Nanobody variants against a Penicillium aminoglycoside phosphotransferase domain-containing protein

The nanobody covered a surface of loops, a short strand and parts of helices, mostly near the N-terminus of the target sequence, an aminoglycoside phosphotransferase domain-containing protein from Penicillium. All structures and binding effects came from computational prediction, with no laboratory testing.

Target: MTKFSSIAENLPDESVREMNFLDSSFFKEPSKSLPTPAQVRALSTDIHANPQPQPVVFEECEVFVKFGPYVTVAEAQCLWMIKRTFGNEIPVPEIFGWRVDEENYVFLYMELIQGQTLQDGWNELDS

Starting nanobody: QVQLVESGGGLVQAGGSLRLSCAVSGRISDNYLVGWFRQAPGKEREFVATILLSNGNTLYADSVKGRFTISRDTAKNMVFLQMNSLKIEDTALYYCAVGELRGSPKYRLPSYYDYWGQGTQVTVSS

This is the structural model for those sequences.
Amino acid sequence: MTKFSSIAENLPDESVREMNFLDSSFFKEPSKSLPTPAQVRALSTDIHANPQPQPVVFEECEVFVKFGPYVTVAEAQCLWMIKRTFGNEIPVPEIFGWRVDEENYVFLYMELIQGQTLQDGWNELDS
Amino acid sequence: QVQLVESGGGLVQAGGSLRLSCAVSGRISDNYLVGWFRQAPGKEREFVATILLSNGNTLYADSVKGRFTISRDTAKNMVFLQMNSLKIEDTALYYCAVGELRGSPKYRLPSYYDYWGQGTQVTVSS
């Protein structure tokens, strides 16, 4: 069994609507909660008018949120697998969790990375 | 090396509330997750909620989010499940369980938890 195959067997069910990675750097700190989908949407344009909204940054808690009708839980699972398999060999952000709201839009919560190089890496993985 | 004793179960009308308690004794680890699971007759054991003892961060099943609250009292090594707006579907034997937080994120699986209590019955009537 390959390393990828063994790690894949440990992935959370993609049907789970709320995920917190409790061993992530975010959730190892006390008194931590992720911004809600409602808080994220309040800082962005209406998702129905713009189906590819820009990510929202919460600088105080250092969280980057990617969301929208084309965002999937599988993307979070992919980031989790890459980080677990390759560690720091591939510069991907650490995933903290996800939410699926009442309209079935997906919100991915991840490490805020300073600079544009890691954003370019995320775009390549999304493809 | 860990012992768990649940209490607080009982009979309650739909829309009512109960508070379950779990006394954790034995060797306490900073990395312990204390979870609540439930099992209705003829069904498999179902995840309800879990809390990390060291920092109080939590995870809930979708079916109970907003109605149930898991909390801890670190001084007494107690974990609580406050159950509000109870439904007939919440009727089950409720188990407290302890597992050690590790690299796998499968906190919802019973196999993640190594120590279990005997359970306390919650029955919700119409």

Numbering ran sequentially along each chain, without an antibody scheme. Replacements were always in the binder, and the residues they touched were the target's.

1. The first variant combined N55R in CDR2 with Y107F and R108F in CDR3. Asn55 had hydrogen-bonded to the backbone of target Phe27 and Lys28, Tyr107 to that of Leu22, and Arg108 to that of Glu18. The combination was predicted to reduce affinity greatly. No reliable pose emerged, possibly because three backbone-binding side chains were exchanged at once.

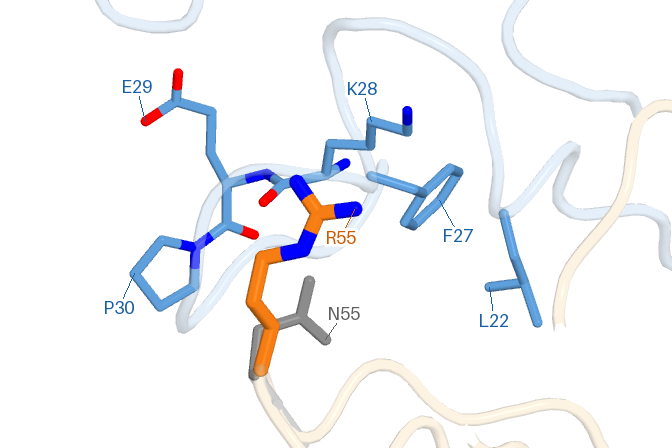
N55R, with the variant laid onto the earlier pose near target Phe27 to Pro30, showing the old side chain in gray, the new in orange and the target in blue. Each close-up shows one of several predicted models, with close polar atoms joined by dashes; the text goes by what most predictions agree on, which may be fewer bonds.

2. N55S, G103E and R108L altered Asn55, Arg108 and CDR3 Gly103, whose backbone had bonded to target Arg84. Predicted affinity rose above the starting design's, and this became the running best. Ser55 kept the Phe27 bond, while Glu103 only grazed Arg84 and Leu108 grazed Val16. These sparser contacts did not explain the gain.

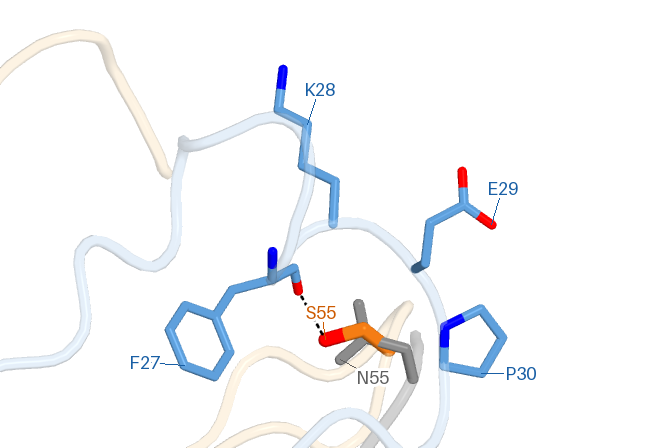
N55S beside target Phe27, Lys28, Glu29 and Pro30.

3. E103G, P105W and Y107W all fell in CDR3. Glu103 had made little contact, Pro105 had rested against target Pro12, Phe21 and Trp80, and Tyr107 against Met19 and Leu22. Modelled affinity went down sharply. Trp105 reached Asn10 and Leu11 but left Phe21, and Trp107 lacked the Leu22 hydrogen bond. Two indole rings may have been too bulky here.

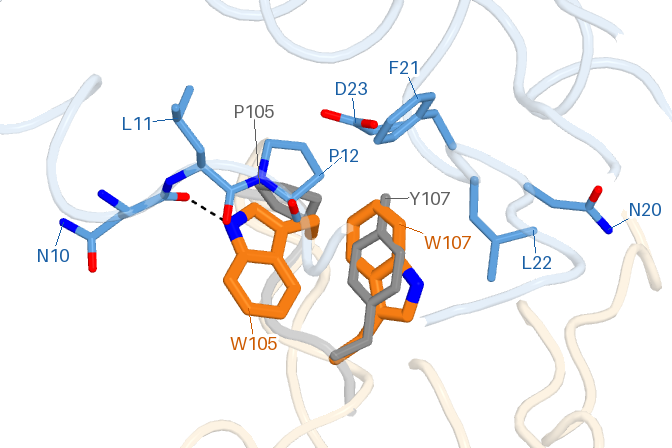
P105W and Y107W among target Asn10 to Pro12 and Asn20 to Asp23.

4. L33P in CDR1 accompanied L101Y and P105I in CDR3. Leu33 had brushed target Leu22, Leu101 had lain against Asp23, and Pro105 against Pro12, Phe21 and Trp80. Predicted binding was far weaker than that of the running best, with no dependable pose. Adding one proline and removing another could have distorted both loops.

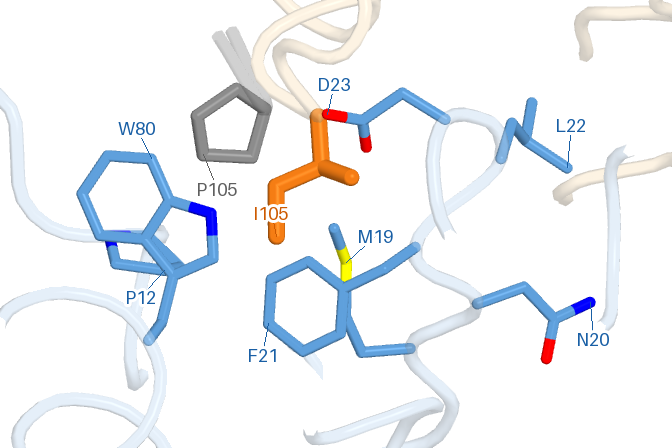
P105I, with the variant laid onto the earlier pose near target Pro12, Phe21 and Trp80.

5. K106R and S111D changed CDR3 Lys106, which had bonded to the target's Glu9 backbone and touched Asn10, and Ser111, which had no steady partner. With both in place, the binder was expected to bind better, and they were carried forward. Arg106 hydrogen-bonded to Asn10, plausibly through its guanidinium group. Asp111 stayed off the interface, though an indirect contribution remained possible.

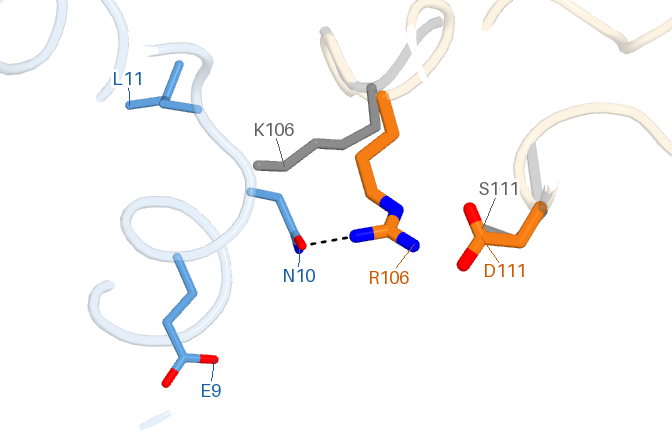
K106R and S111D with target Glu9, Asn10 and Leu11.

6. L52Q and L108F replaced CDR2 Leu52, at the fringe of target Leu22 and Phe27, and Leu108, by now nestled against Pro12, Val16 and Met19. The pair seemed to hurt predicted binding badly. Gln52 remained peripheral, Phe108 retained only Pro12, and binder Ser55 lost its Phe27 bond. A rigid ring perhaps fitted this hydrophobic patch less well than leucine.

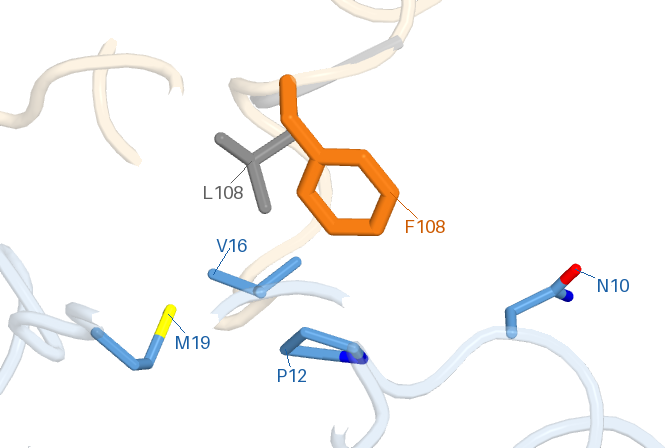
L108F near target Asn10, Pro12, Val16 and Met19.

7. L52T and L108I put beta-branched side chains at the same two positions. The change was computed to be strongly affinity-reducing. Thr52 settled against target Leu22, but Ile108 kept only Pro12. Leucine's shape may have mattered at 108, although both variants also removed Leu52.

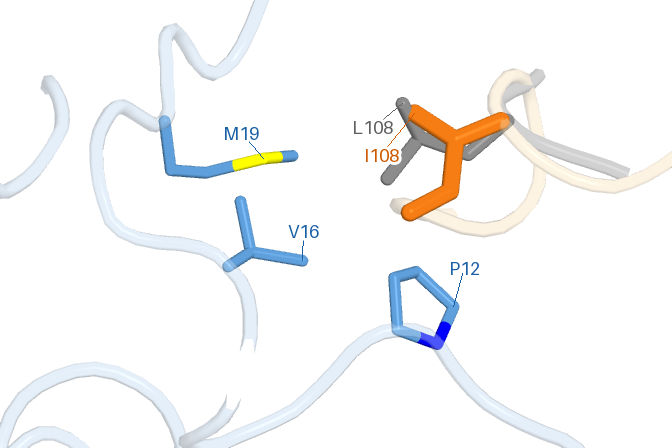
L108I near target Pro12, Val16 and Met19.

8. L59A, S104N and P105L came next. CDR2 Leu59 had covered target Met19 and Asn20, CDR3 Ser104 had skimmed Asp23 and Trp80, and Pro105 had occupied its hydrophobic patch. Predicted affinity sank far below the running best. Asn104 and Leu105 reached Asn10, but Ala59 scarcely met the strand and binder Tyr107 lost its Leu22 bond. The new contacts apparently could not offset those losses.

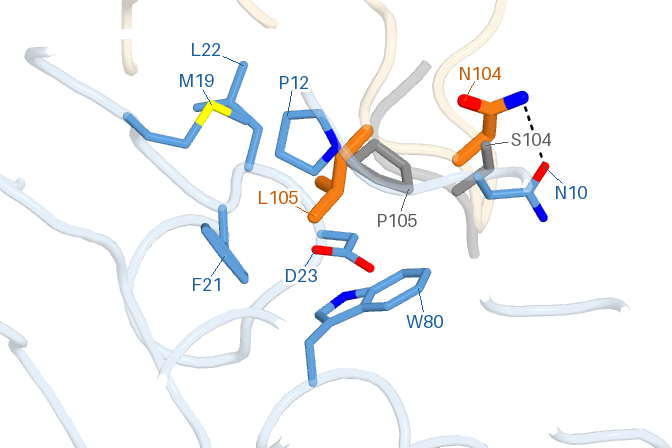
P105L and S104N near target Asn10, Pro12, Phe21, Asp23 and Trp80.

9. L52V, L59Y and L101V exchanged three leucines, which had sat near target Leu22, on Met19 and Asn20, and on Asp23, respectively. Computed affinity dropped steeply. No trustworthy pose was available to show which replacement was responsible.

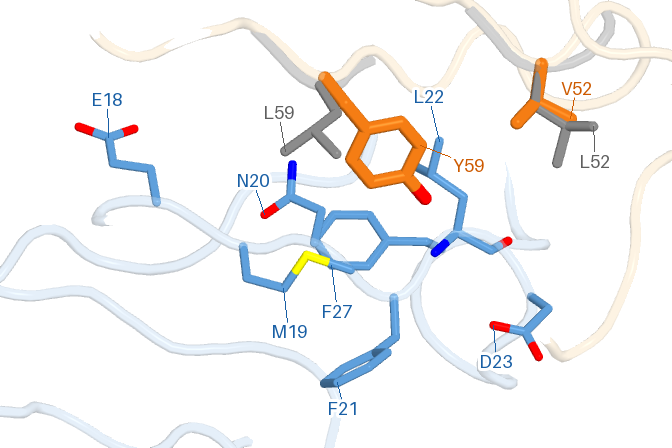
L59Y and L52V, with the variant laid onto the earlier pose near target Glu18 to Asp23 and Phe27.

10. T58Y, L59N and R106A altered CDR2 Thr58, backbone-bonded to target Asn20, along with Leu59 on the same strand and Arg106 at Asn10. Predicted binding was on par with the running best, which was retained. Tyr58 kept the bond, as a main-chain interaction would allow. Asn59 added one to the Asn20 backbone, perhaps compensating for Ala106 nearly losing Asn10.

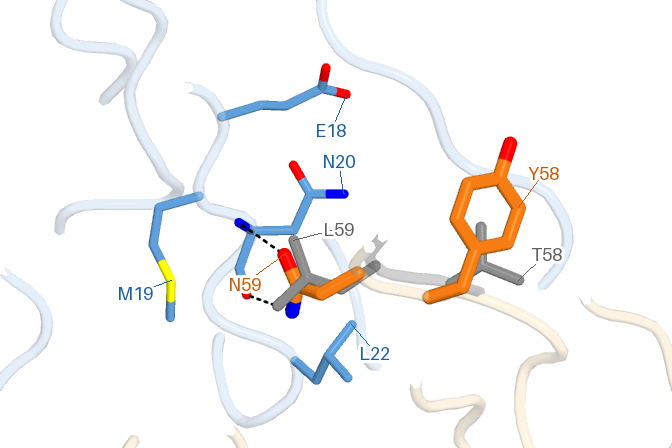
L59N and T58Y beside target Glu18, Met19, Asn20 and Leu22.

11. D30S and N31D changed CDR1 residues without steady target contacts, and S104G removed the serine skimming Asp23 and Trp80. The binder was predicted to bind better, and all three entered the running best. The Gly104 backbone bonded to target Asp23, and binder Glu103 formed a salt bridge with Arg84. Glycine may have let the loop settle closer, though the CDR1 replacements were not tested separately.

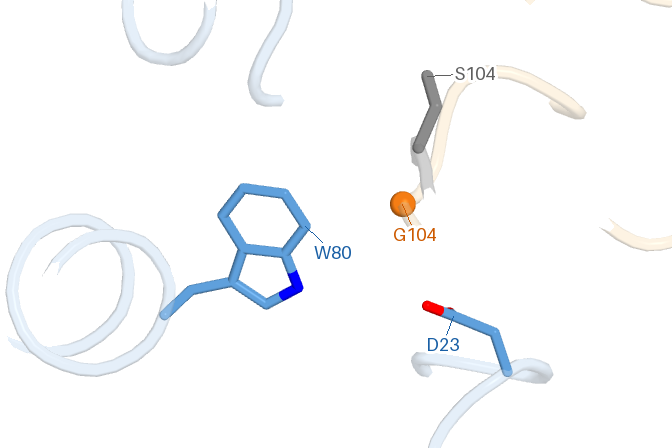
S104G near target Asp23 and Trp80.

12. N57D and Y107F were small chemical changes. CDR2 Asn57 had bonded to the backbone of target Phe27, Glu29 and Lys32, and Tyr107 to that of Asn20 and Leu22. The pair appeared very harmful to predicted binding and gave no credible pose. Aspartate lacks the amide donor and phenylalanine the hydroxyl, so both sets of bonds were probably compromised.

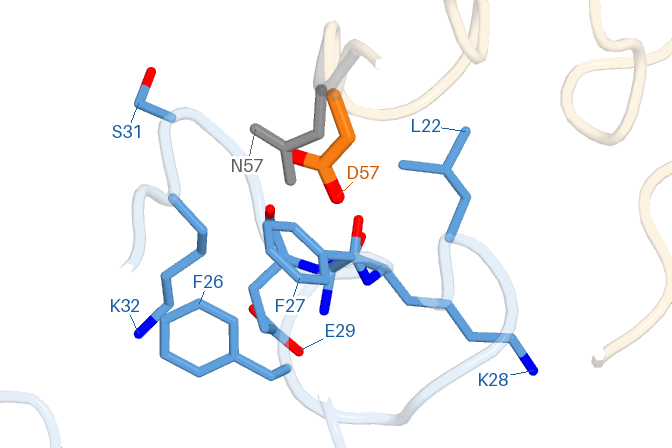
N57D, with the variant laid onto the earlier pose near target Phe27, Glu29 and Lys32.

13. S55N and P105H replaced Ser55, which had bonded to target Phe27 and Ser31, and Pro105, which had touched Leu11, Pro12, Phe21 and Trp80. Together they were predicted to be strongly affinity-reducing. Asn55 regained its original contacts and His105 bonded to Asp23 and Trp80, while binder Leu108 left Pro12. Proline's compact rigidity may have mattered more than extra polar bonds.

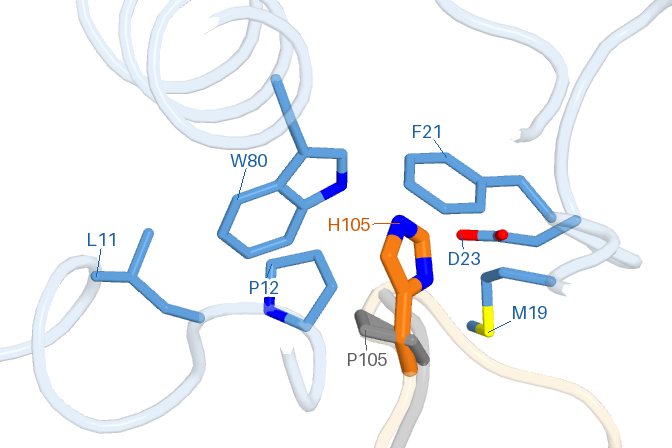
P105H among target Pro12, Met19, Phe21, Asp23 and Trp80.

14. R102H, R106H and Y107P changed CDR3 Arg102, marginally near target Asp23, Arg106 at Asn10, and Tyr107 on Met19 and Leu22. Expected affinity fell well below the running best. The binder adopted a different pose, with His106 at target Ser44 and Pro107 at Ala42. Losing the tyrosine likely helped release the original site.

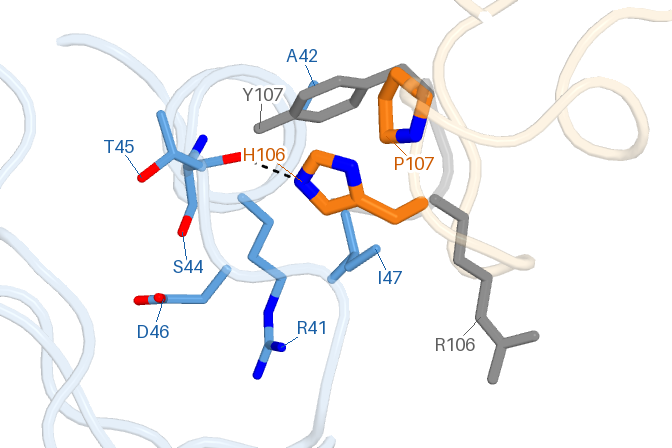
Y107P and R106H, with the old binder laid onto the new pose near target Arg41 to Ile47.

15. L101I and L109G replaced CDR3 leucines that had rested on target Asp23 and brushed Asn10, respectively. Modelled affinity went down greatly. Ile101 added Leu22, but Gly109 had no steady contact, and binder Asn57, Pro105 and Leu108 each lost some packing. The scattered losses suggested that the loop had lost support.

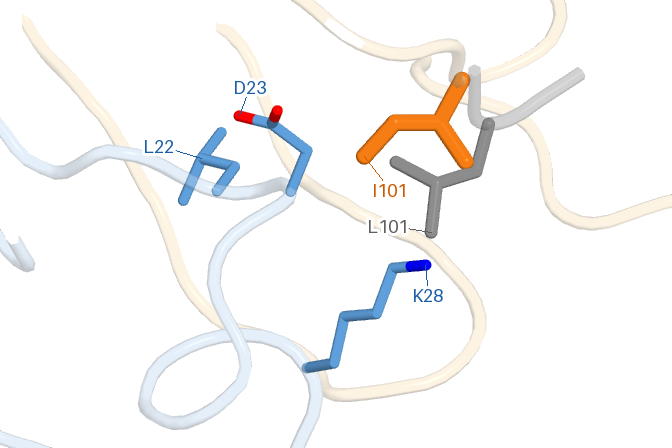
L101I near target Leu22, Asp23 and Lys28.

16. S55N, E103G and G104S restored three starting residues. Ser55 had bonded to target Phe27 and Ser31, Glu103 had paired with Arg84, and Gly104 had bonded to Asp23. Predicted binding was much weaker than that of the running best. Asn55 and Gly103 recovered their original bonds, but the salt bridge and Asp23 bond disappeared, plausibly accounting for part of the decline.

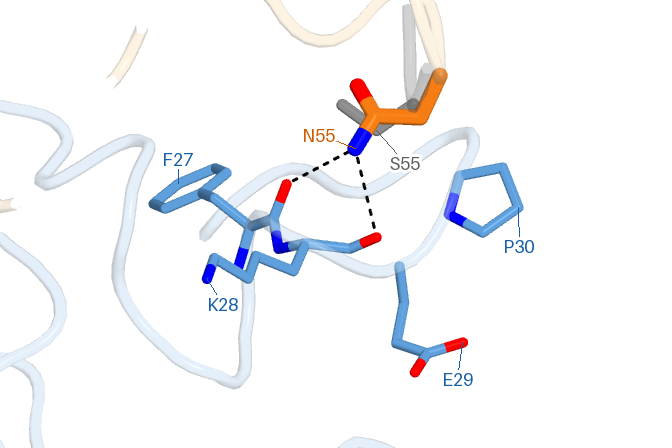
S55N beside target Phe27, Lys28, Glu29 and Pro30.

The best design overall was variant 11, carrying D30S, N31D, N55S, G103E, S104G, K106R, R108L and S111D. It had a confidently modelled interface and was predicted to bind far better than the start.

Final nanobody: QVQLVESGGGLVQAGGSLRLSCAVSGRISSDYLVGWFRQAPGKEREFVATILLSSGNTLYADSVKGRFTISRDTAKNMVFLQMNSLKIEDTALYYCAVGELREGPRYLLPDYYDYWGQGTQVTVSS

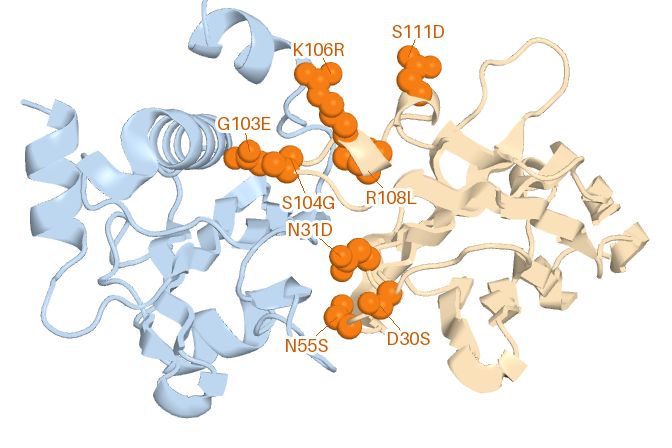
The final complex, with the target in pale blue, the binder in pale orange and side chains differing from the start as orange spheres.

The predictions favored a binder that hydrogen-bonded to exposed target backbone and packed closely beside it, although no replacement was tested alone. In CDR2, this meant small Ser55 and amide-bearing Asn57 against target Phe27 to Lys32, with the position 58 backbone and either leucine or asparagine at 59 along Asn20. Binder framework Asp62 and Lys65, never varied, held target Arg17 and Glu18.

In CDR3, the predictions favored acidic Glu103 facing target Arg84, Gly104 beside Asp23, compact Pro105 against Pro12, Phe21 and Trp80, hydroxyl-bearing Tyr107 at Leu22, and Leu108 near Pro12. Arg106 suited target Asn10 but appeared dispensable in one combination. They argued against larger side chains at binder position 105, removing the donors at 57 or 107, phenylalanine or isoleucine at 108, and disturbing the leucines at 52, 101 and 109.